The target is the DUF2513 domain-containing protein from Macrococcus caseolyticus.

Target sequence: MQLKPDCVRQLLLAIEEQLNFNELKTVTDLKLDDSFALDDYLYSTKKLNEAGFINAKKLHGDGEIFDYYIVDMTFEGHEYLETIRSPKAWNFAKEKAADLGSFSLKTLGTIAQGYIETYIKGLF

Starting nanobody, numbered sequentially along the chain: EVQLVESGGGLVQAGESLRLSCAASGSLTYDNIMGWYRQPPGKQREGVAAILYGGTAYYAESVKGRFAISKANAKNTVYLQMNSLRPEDTAVYYCKVDDYELGYWGQGTQVTVSS

The predicted pose of the binder on its target:
Amino acid sequence: MQLKPDCVRQLLLAIEEQLNFNELKTVTDLKLDDSFALDDYLYSTKKLNEAGFINAKKLHGDGEIFDYYIVDMTFEGHEYLETIRSPKAWNFAKEKAADLGSFSLKTLGTIAQGYIETYIKGLF
Amino acid sequence: EVQLVESGGGLVQAGESLRLSCAASGSLTYDNIMGWYRQPPGKQREGVAAILYGGTAYYAESVKGRFAISKANAKNTVYLQMNSLRPEDTAVYYCKVDDYELGYWGQGTQVTVSS
């Protein structure tokens, strides 16, 4: 199953907006864009947890994952979201990632950060 | 449309501190950049500090370590804490809100640092 970058971004934005301090919500409790299937969101949750961007606890039975409790977003997760938050930086990053032939989250984050830094330097 | 109101300017002695505030009203995007700029007497306007929506801050080299930008998202307010002020920090200070396309400017507040 492929990791979908737009699904990852939507999930991080939803977690930031909808999960308050000391609050637990499952992925299915979140109000998410319906352009992605639940399995895409669950897979993104699994990978974001493995990457250390969120803390999540899987919910499963009969060898299947049905949901995740989202505990919080980590510091690394917040820093990553900052790089991809802007639709301008994100769209630029996806366009350049296509030219490079890599849509990894690391590649997208690096390109988006470069866009932001160039923009900020232009303000000074 | 966004409206910006600065406050906190004034006359201070070198080495003292001053805190500027800027309240934004209207529809802010979730990817907004808030910042402070200054125009010294007889010079062009220059960037001082900027802060991203999520709190990442950037500074002009001339103010690093002395100035701190912060914000209160719930109040749509950005602050500039100016410590160890110098006469060369004398300028009209402007608040700006930016969304990578459009920028909105405040009216400016005077900061004067005497020796």

All structures and binding effects described here are predicted by computation, not measured.

The first step is G54T in the binder's CDR2, where the glycine backbone hydrogen-bonds to target E82. The substitution is predicted to make the binder less sticky toward the target, so the starting design remains the parent sequence. T54 rests against E82, but binder residues 54, 55 and 56 all lose their backbone bonds to it. The turn probably needs glycine's flexibility to wrap around this carboxylate.

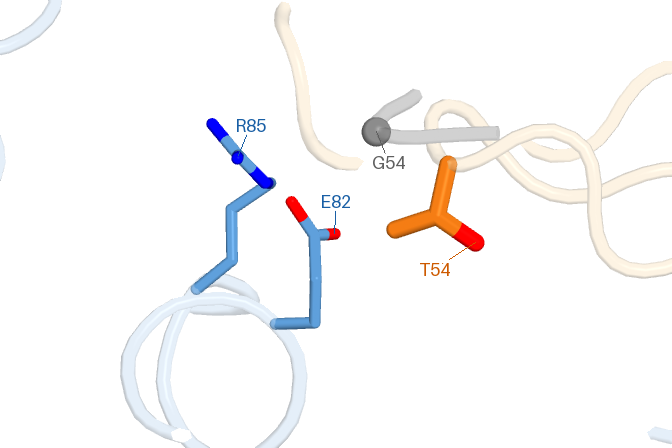
G54T beside target E82 and R85, with the old side chain in gray, the new one in orange and target residues in blue. Dashes in these pictures mark polar contacts in a single prediction; the text follows the consensus of the predictions, so the two can differ.

Next, Y53E replaces a CDR2 tyrosine that lies against target R85. The prediction classes it as strongly affinity-reducing. No reliable bound arrangement emerges, so contacts cannot explain why an acid fares so badly beside an arginine.

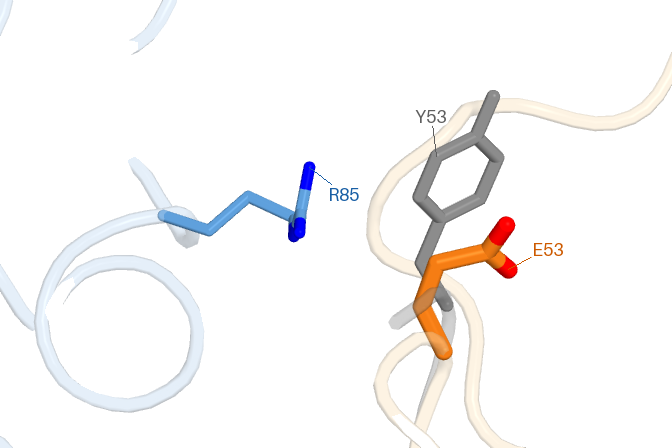
Y53E beside target R85.

Y53D changes the same neighbor of target R85, together with Y100R in CDR3, where the tyrosine touches target S86, K88, Y115 and Y119. The pair is computed to be unfavorable for binding. The binder's placement is uncertain, and either exchange of an aromatic ring for a charge could be responsible.

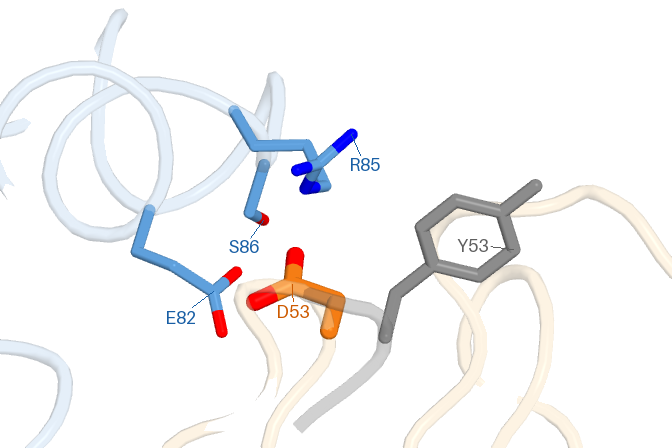
Y53D laid onto the parent's pose, near target E82, R85 and S86.

E101K reverses the charge of a CDR3 residue that forms a salt bridge with target K88. The predicted verdict is strongly destabilizing for binding. There is no dependable structure to inspect, but repulsion between the two lysines is a plausible cause.

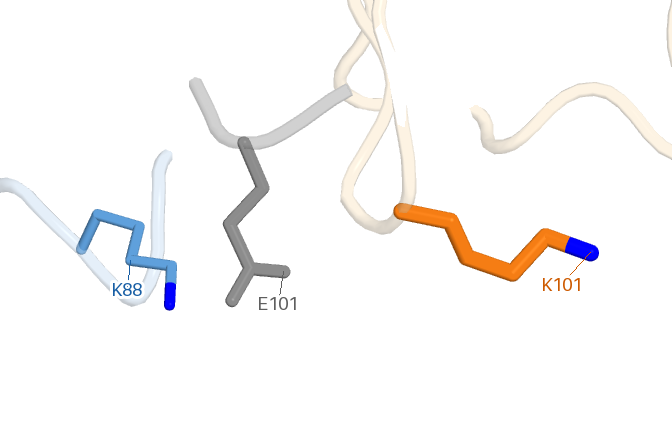
E101K laid onto the parent's pose, near target K88.

The following step combines L52I and Y59R in CDR2. Binder L52 sits against target E82 and I116, while binder Y59 only grazes target F124. Evaluated for its effect on modelled binding, the pair is called unfavorable. The complex is too uncertain to show why.

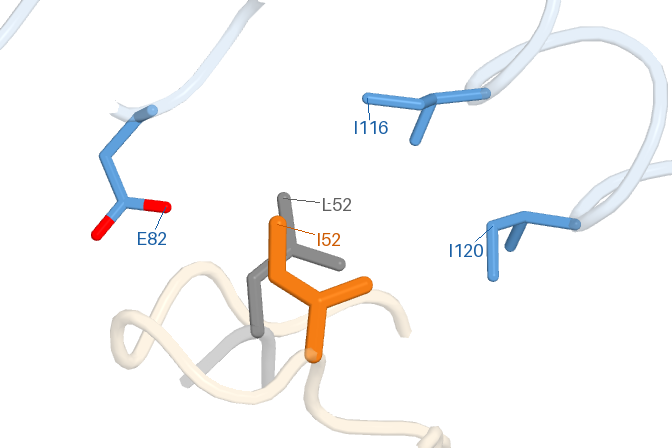
L52I with target E82, I116 and I120.

G54A alters the glycine bonded to target E82, and Y100L replaces the ring among target S86, K88, Y115 and Y119. Together they weaken predicted binding. A54 only brushes E82 and target R85, and L100 keeps just K88 and Y119. Binder G55 also loses its bond to E82, and binder Y30 its bond to target R9. A disturbed turn and a smaller CDR3 side chain may both contribute.

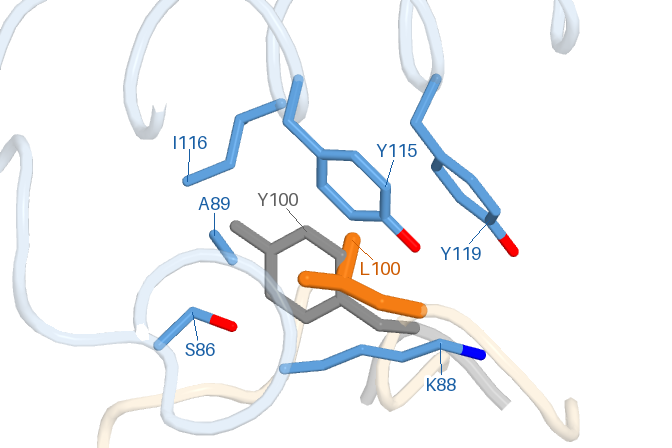
Y100L among target S86, K88, Y115 and Y119.

Y53R and E101W change the binder residues that meet target R85 and K88, respectively. They are expected to render the binder far less sticky. No convincing pose is found, though placing arginine beside arginine and removing the lysine's acidic partner could each be costly.

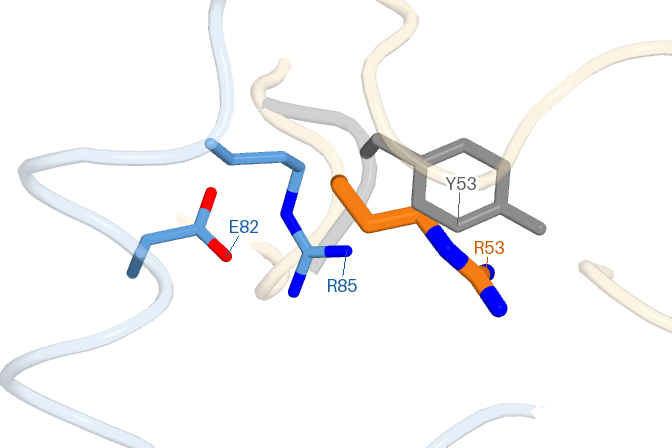
Y53R near target E82 and R85.

G54P puts proline where the glycine backbone bonds to target E82. Its computed classification is affinity-reducing. P54 touches E82 but has no amide hydrogen to donate, and binder L52 shifts from target E82 and I116 to I120. Every replacement for G54 has lost this backbone bond, which suggests that the turn depends on glycine.

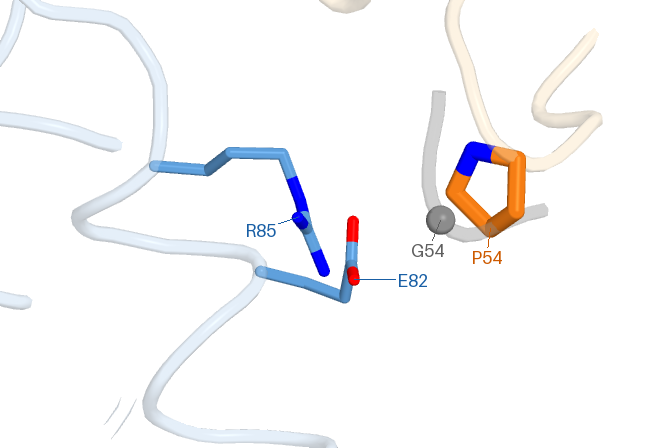
G54P beside target E82 and R85.

The next step pairs Y30L in CDR1 with Y100W. Binder Y30 hydrogen-bonds to target R9 and lies against L13, R85 and P87, while binder Y100 meets target S86, K88, Y115 and Y119. The pair is favorable for predicted binding and becomes the parent sequence. W100 keeps the tyrosine's partners and adds target I116, probably because the larger ring covers more of the helix. Binder I33 and A50 gain contacts with target L123 and F124, respectively. The improvement comes even though L30 hardly reaches R85 and binder E101 loses its salt bridge.

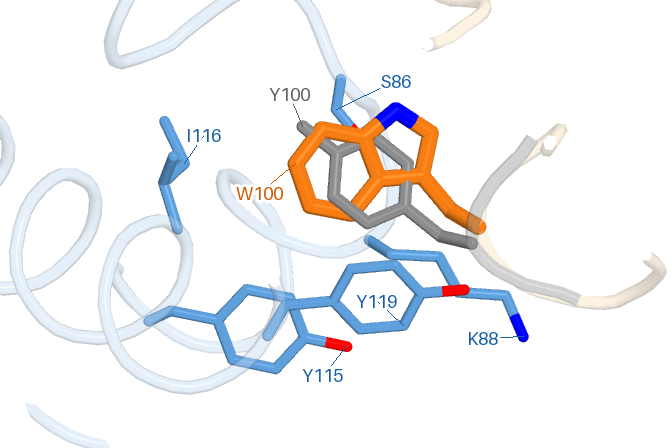
Y100W among target S86, K88, Y115, I116 and Y119.

L30Y returns tyrosine to a position where leucine only skims target R85. The modelled verdict is stabilizing for binding, and the substitution is carried forward. Y30 again bonds to target R9 and leans on R85, consistent with a need for both hydroxyl and ring. The parent sequence now differs from the start only by Y100W, so the tryptophan is a predicted gain on its own.

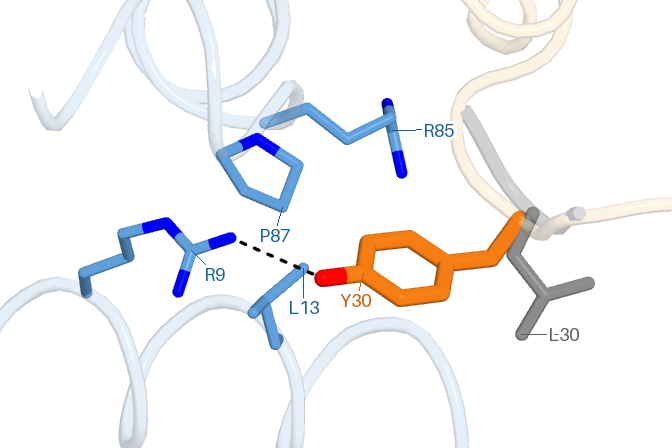
L30Y with target R9, L13, R85 and P87.

Y58N replaces a CDR2 ring resting on target I120, while D98E lengthens a CDR3 acid that hydrogen-bonds to target Y119. The call on predicted binding is strongly unfavorable. The binder cannot be placed with confidence, so lost hydrophobic cover and a misplaced carboxylate are only possible explanations.

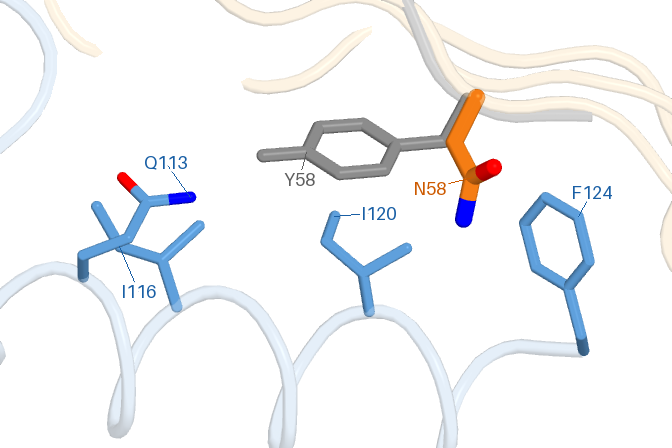
Y58N laid onto the parent's pose, near target Q113, I116, I120 and F124.

D31L and A50L come next. Binder D31, in CDR1, touches target R85, S86 and P87, and binder A50, in CDR2, touches target F124. The pair is predicted to weaken binding. L50 adds target I120 and L123, but L31 leaves S86, and binder G55 and T56 lose their hydrogen bonds to target E82. The added packing apparently fails to repay those losses.

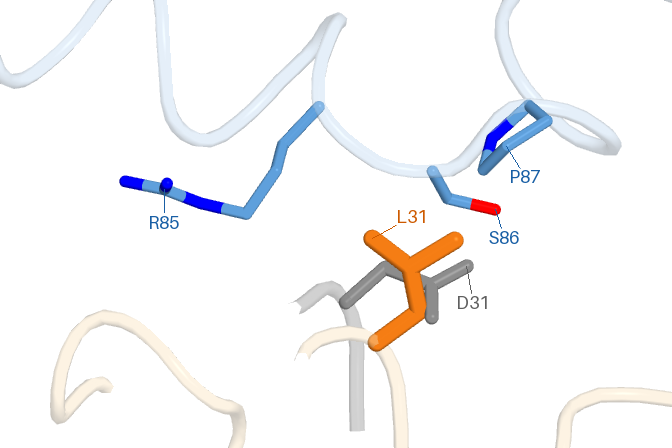
D31L beside target R85, S86 and P87.

A50P and Y53V change the CDR2 residues that rest on target F124 and R85, respectively. They are predicted to make the binder stickier, and both enter the parent sequence. P50 spans target I120, L123 and F124, V53 keeps the R85 contact, and binder T56 adds packing against target E82. Compact proline may fill the hydrophobic patch without dislodging the turn, although neither substitution is tested alone.

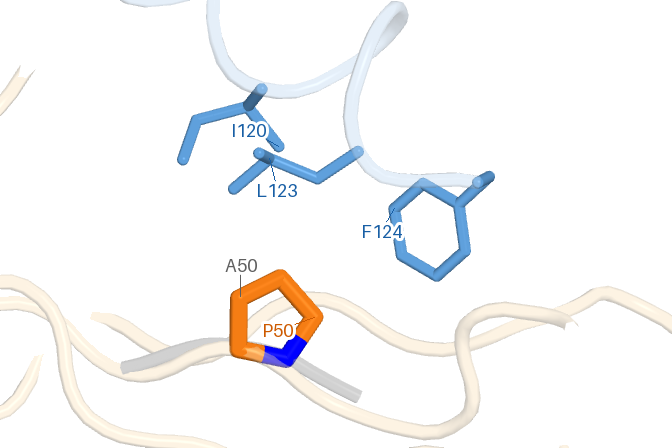
A50P with target I120, L123 and F124.

P50L replaces that proline on target I120, L123 and F124. It comes with E101Y, at a glutamate that now pairs with target K88 and bonds through its backbone to target Y119. The variant is classed as affinity-reducing in the prediction. L50 keeps the same partners, while Y101 trades the salt bridge for packing on K88 and Y119 and a hydrogen bond to target Y115. The lost charge pair may matter, but the contacts give no clear explanation.

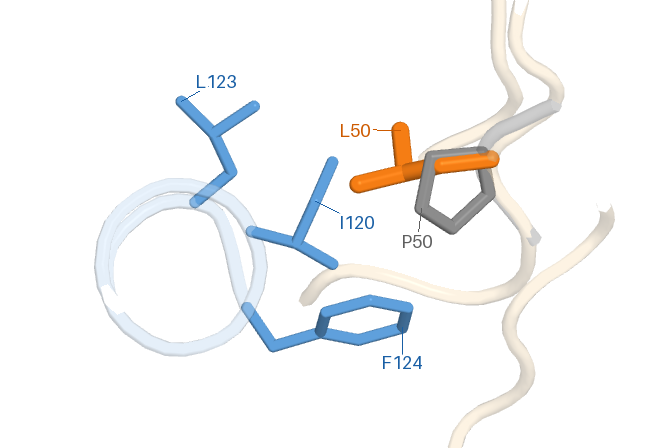
P50L with target I120, L123 and F124.

In the next step, T56R replaces a CDR2 threonine that holds target E82 by both backbone and side chain, and K96W replaces a CDR3 lysine that scarcely reaches target L123. The pair is unfavorable for computed binding. R56 forms a salt bridge with target E79 and hydrogen bonds to T83 and Q113, and W96 settles against L123. However, binder residues 55 and 56 no longer bond to E82, which may outweigh the additions.

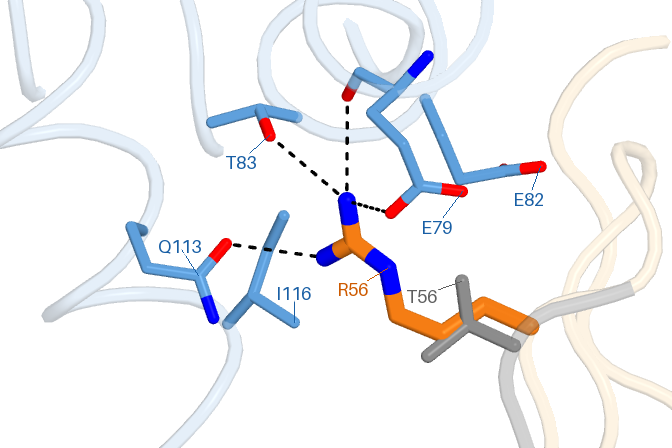
T56R among target E79, E82, T83, Q113 and I116.

D31S shortens a CDR1 residue that touches target R85 and S86 and hydrogen-bonds to the latter. The predicted verdict is destabilizing for binding. S31 retains only R85, suggesting that aspartate's reach and carboxylate are what engage S86.

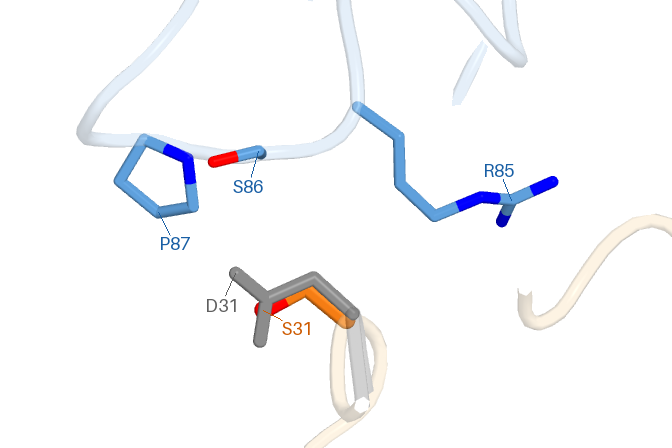
D31S beside target R85, S86 and P87.

L52A trims the CDR2 leucine lying against target E82. For modelled binding, the call is strongly unfavorable. No trustworthy pose results, and that contact alone hardly explains so large a loss. The leucine may also support the shape of the neighboring turn.

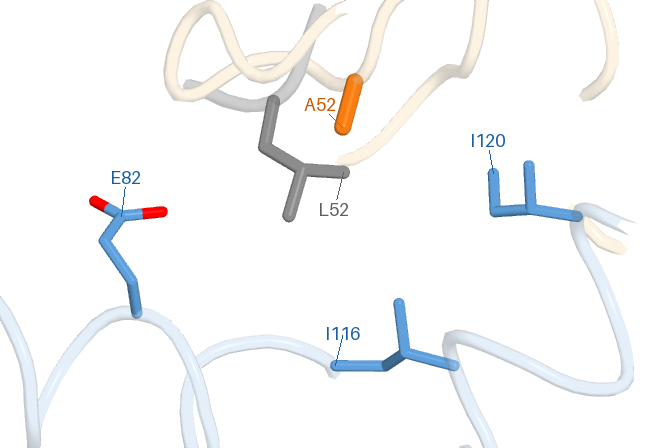
L52A with target E82, I116 and I120.

P50N and L52F replace the proline on target I120, L123 and F124 and the leucine on target E82. Together they greatly weaken predicted binding. N50 keeps only F124, F52 meets target I116 and I120 instead of E82, and binder I33 loses I120. A polar amide probably suits this hydrophobic patch poorly, and the bulkier ring may displace its neighbors.

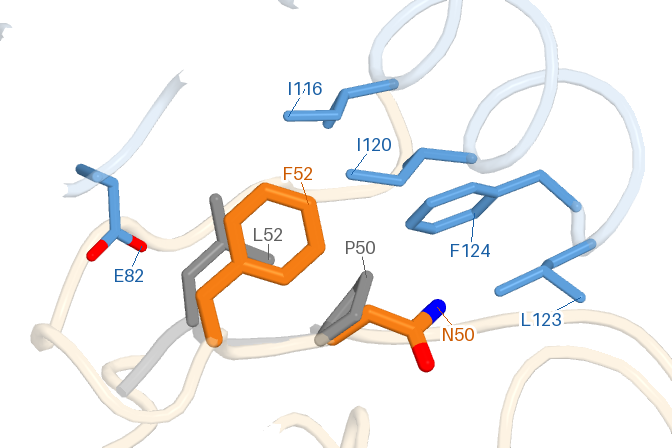
P50N and L52F with target E82, I116, I120, L123 and F124.

The best design overall carries A50P, Y53V and Y100W. It is predicted to bind far better than the starting nanobody, with a confidently modelled interface.

Final sequence: EVQLVESGGGLVQAGESLRLSCAASGSLTYDNIMGWYRQPPGKQREGVAPILVGGTAYYAESVKGRFAISKANAKNTVYLQMNSLRPEDTAVYYCKVDDWELGYWGQGTQVTVSS

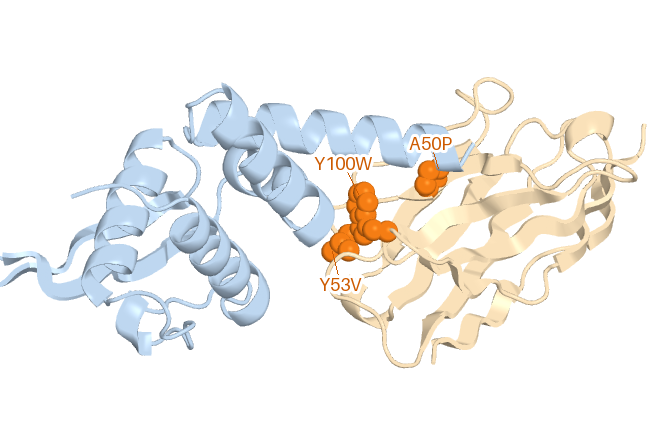
The final complex, with the target in pale blue, the binder in pale orange and the side chains changed by A50P, Y53V and Y100W as orange spheres.

The predictions favor a binder that covers the target's hydrophobic C-terminal stretch, from Y115 to F124, while keeping its polar anchors in place. Tryptophan at binder position 100 is the clearest gain. Binder I33, Y37, P50, Y58 and A60 complete the cover, with proline at 50 and valine at 53 favored as a pair.

The main polar anchor appears to be the binder's G54, G55 and T56 turn around target E82, with leucine beside it at 52. The predictions also favor keeping binder Y30 for target R9, D31 for target S86, and an acid at 101 opposite target K88. Binder D98 bonds to target Y119, though its role is not tested separately. They argue against replacing G54, putting a charge at 53, shrinking L52 or making 101 positive, and against larger side chains that win new contacts at the expense of the hydrogen bonds to E82.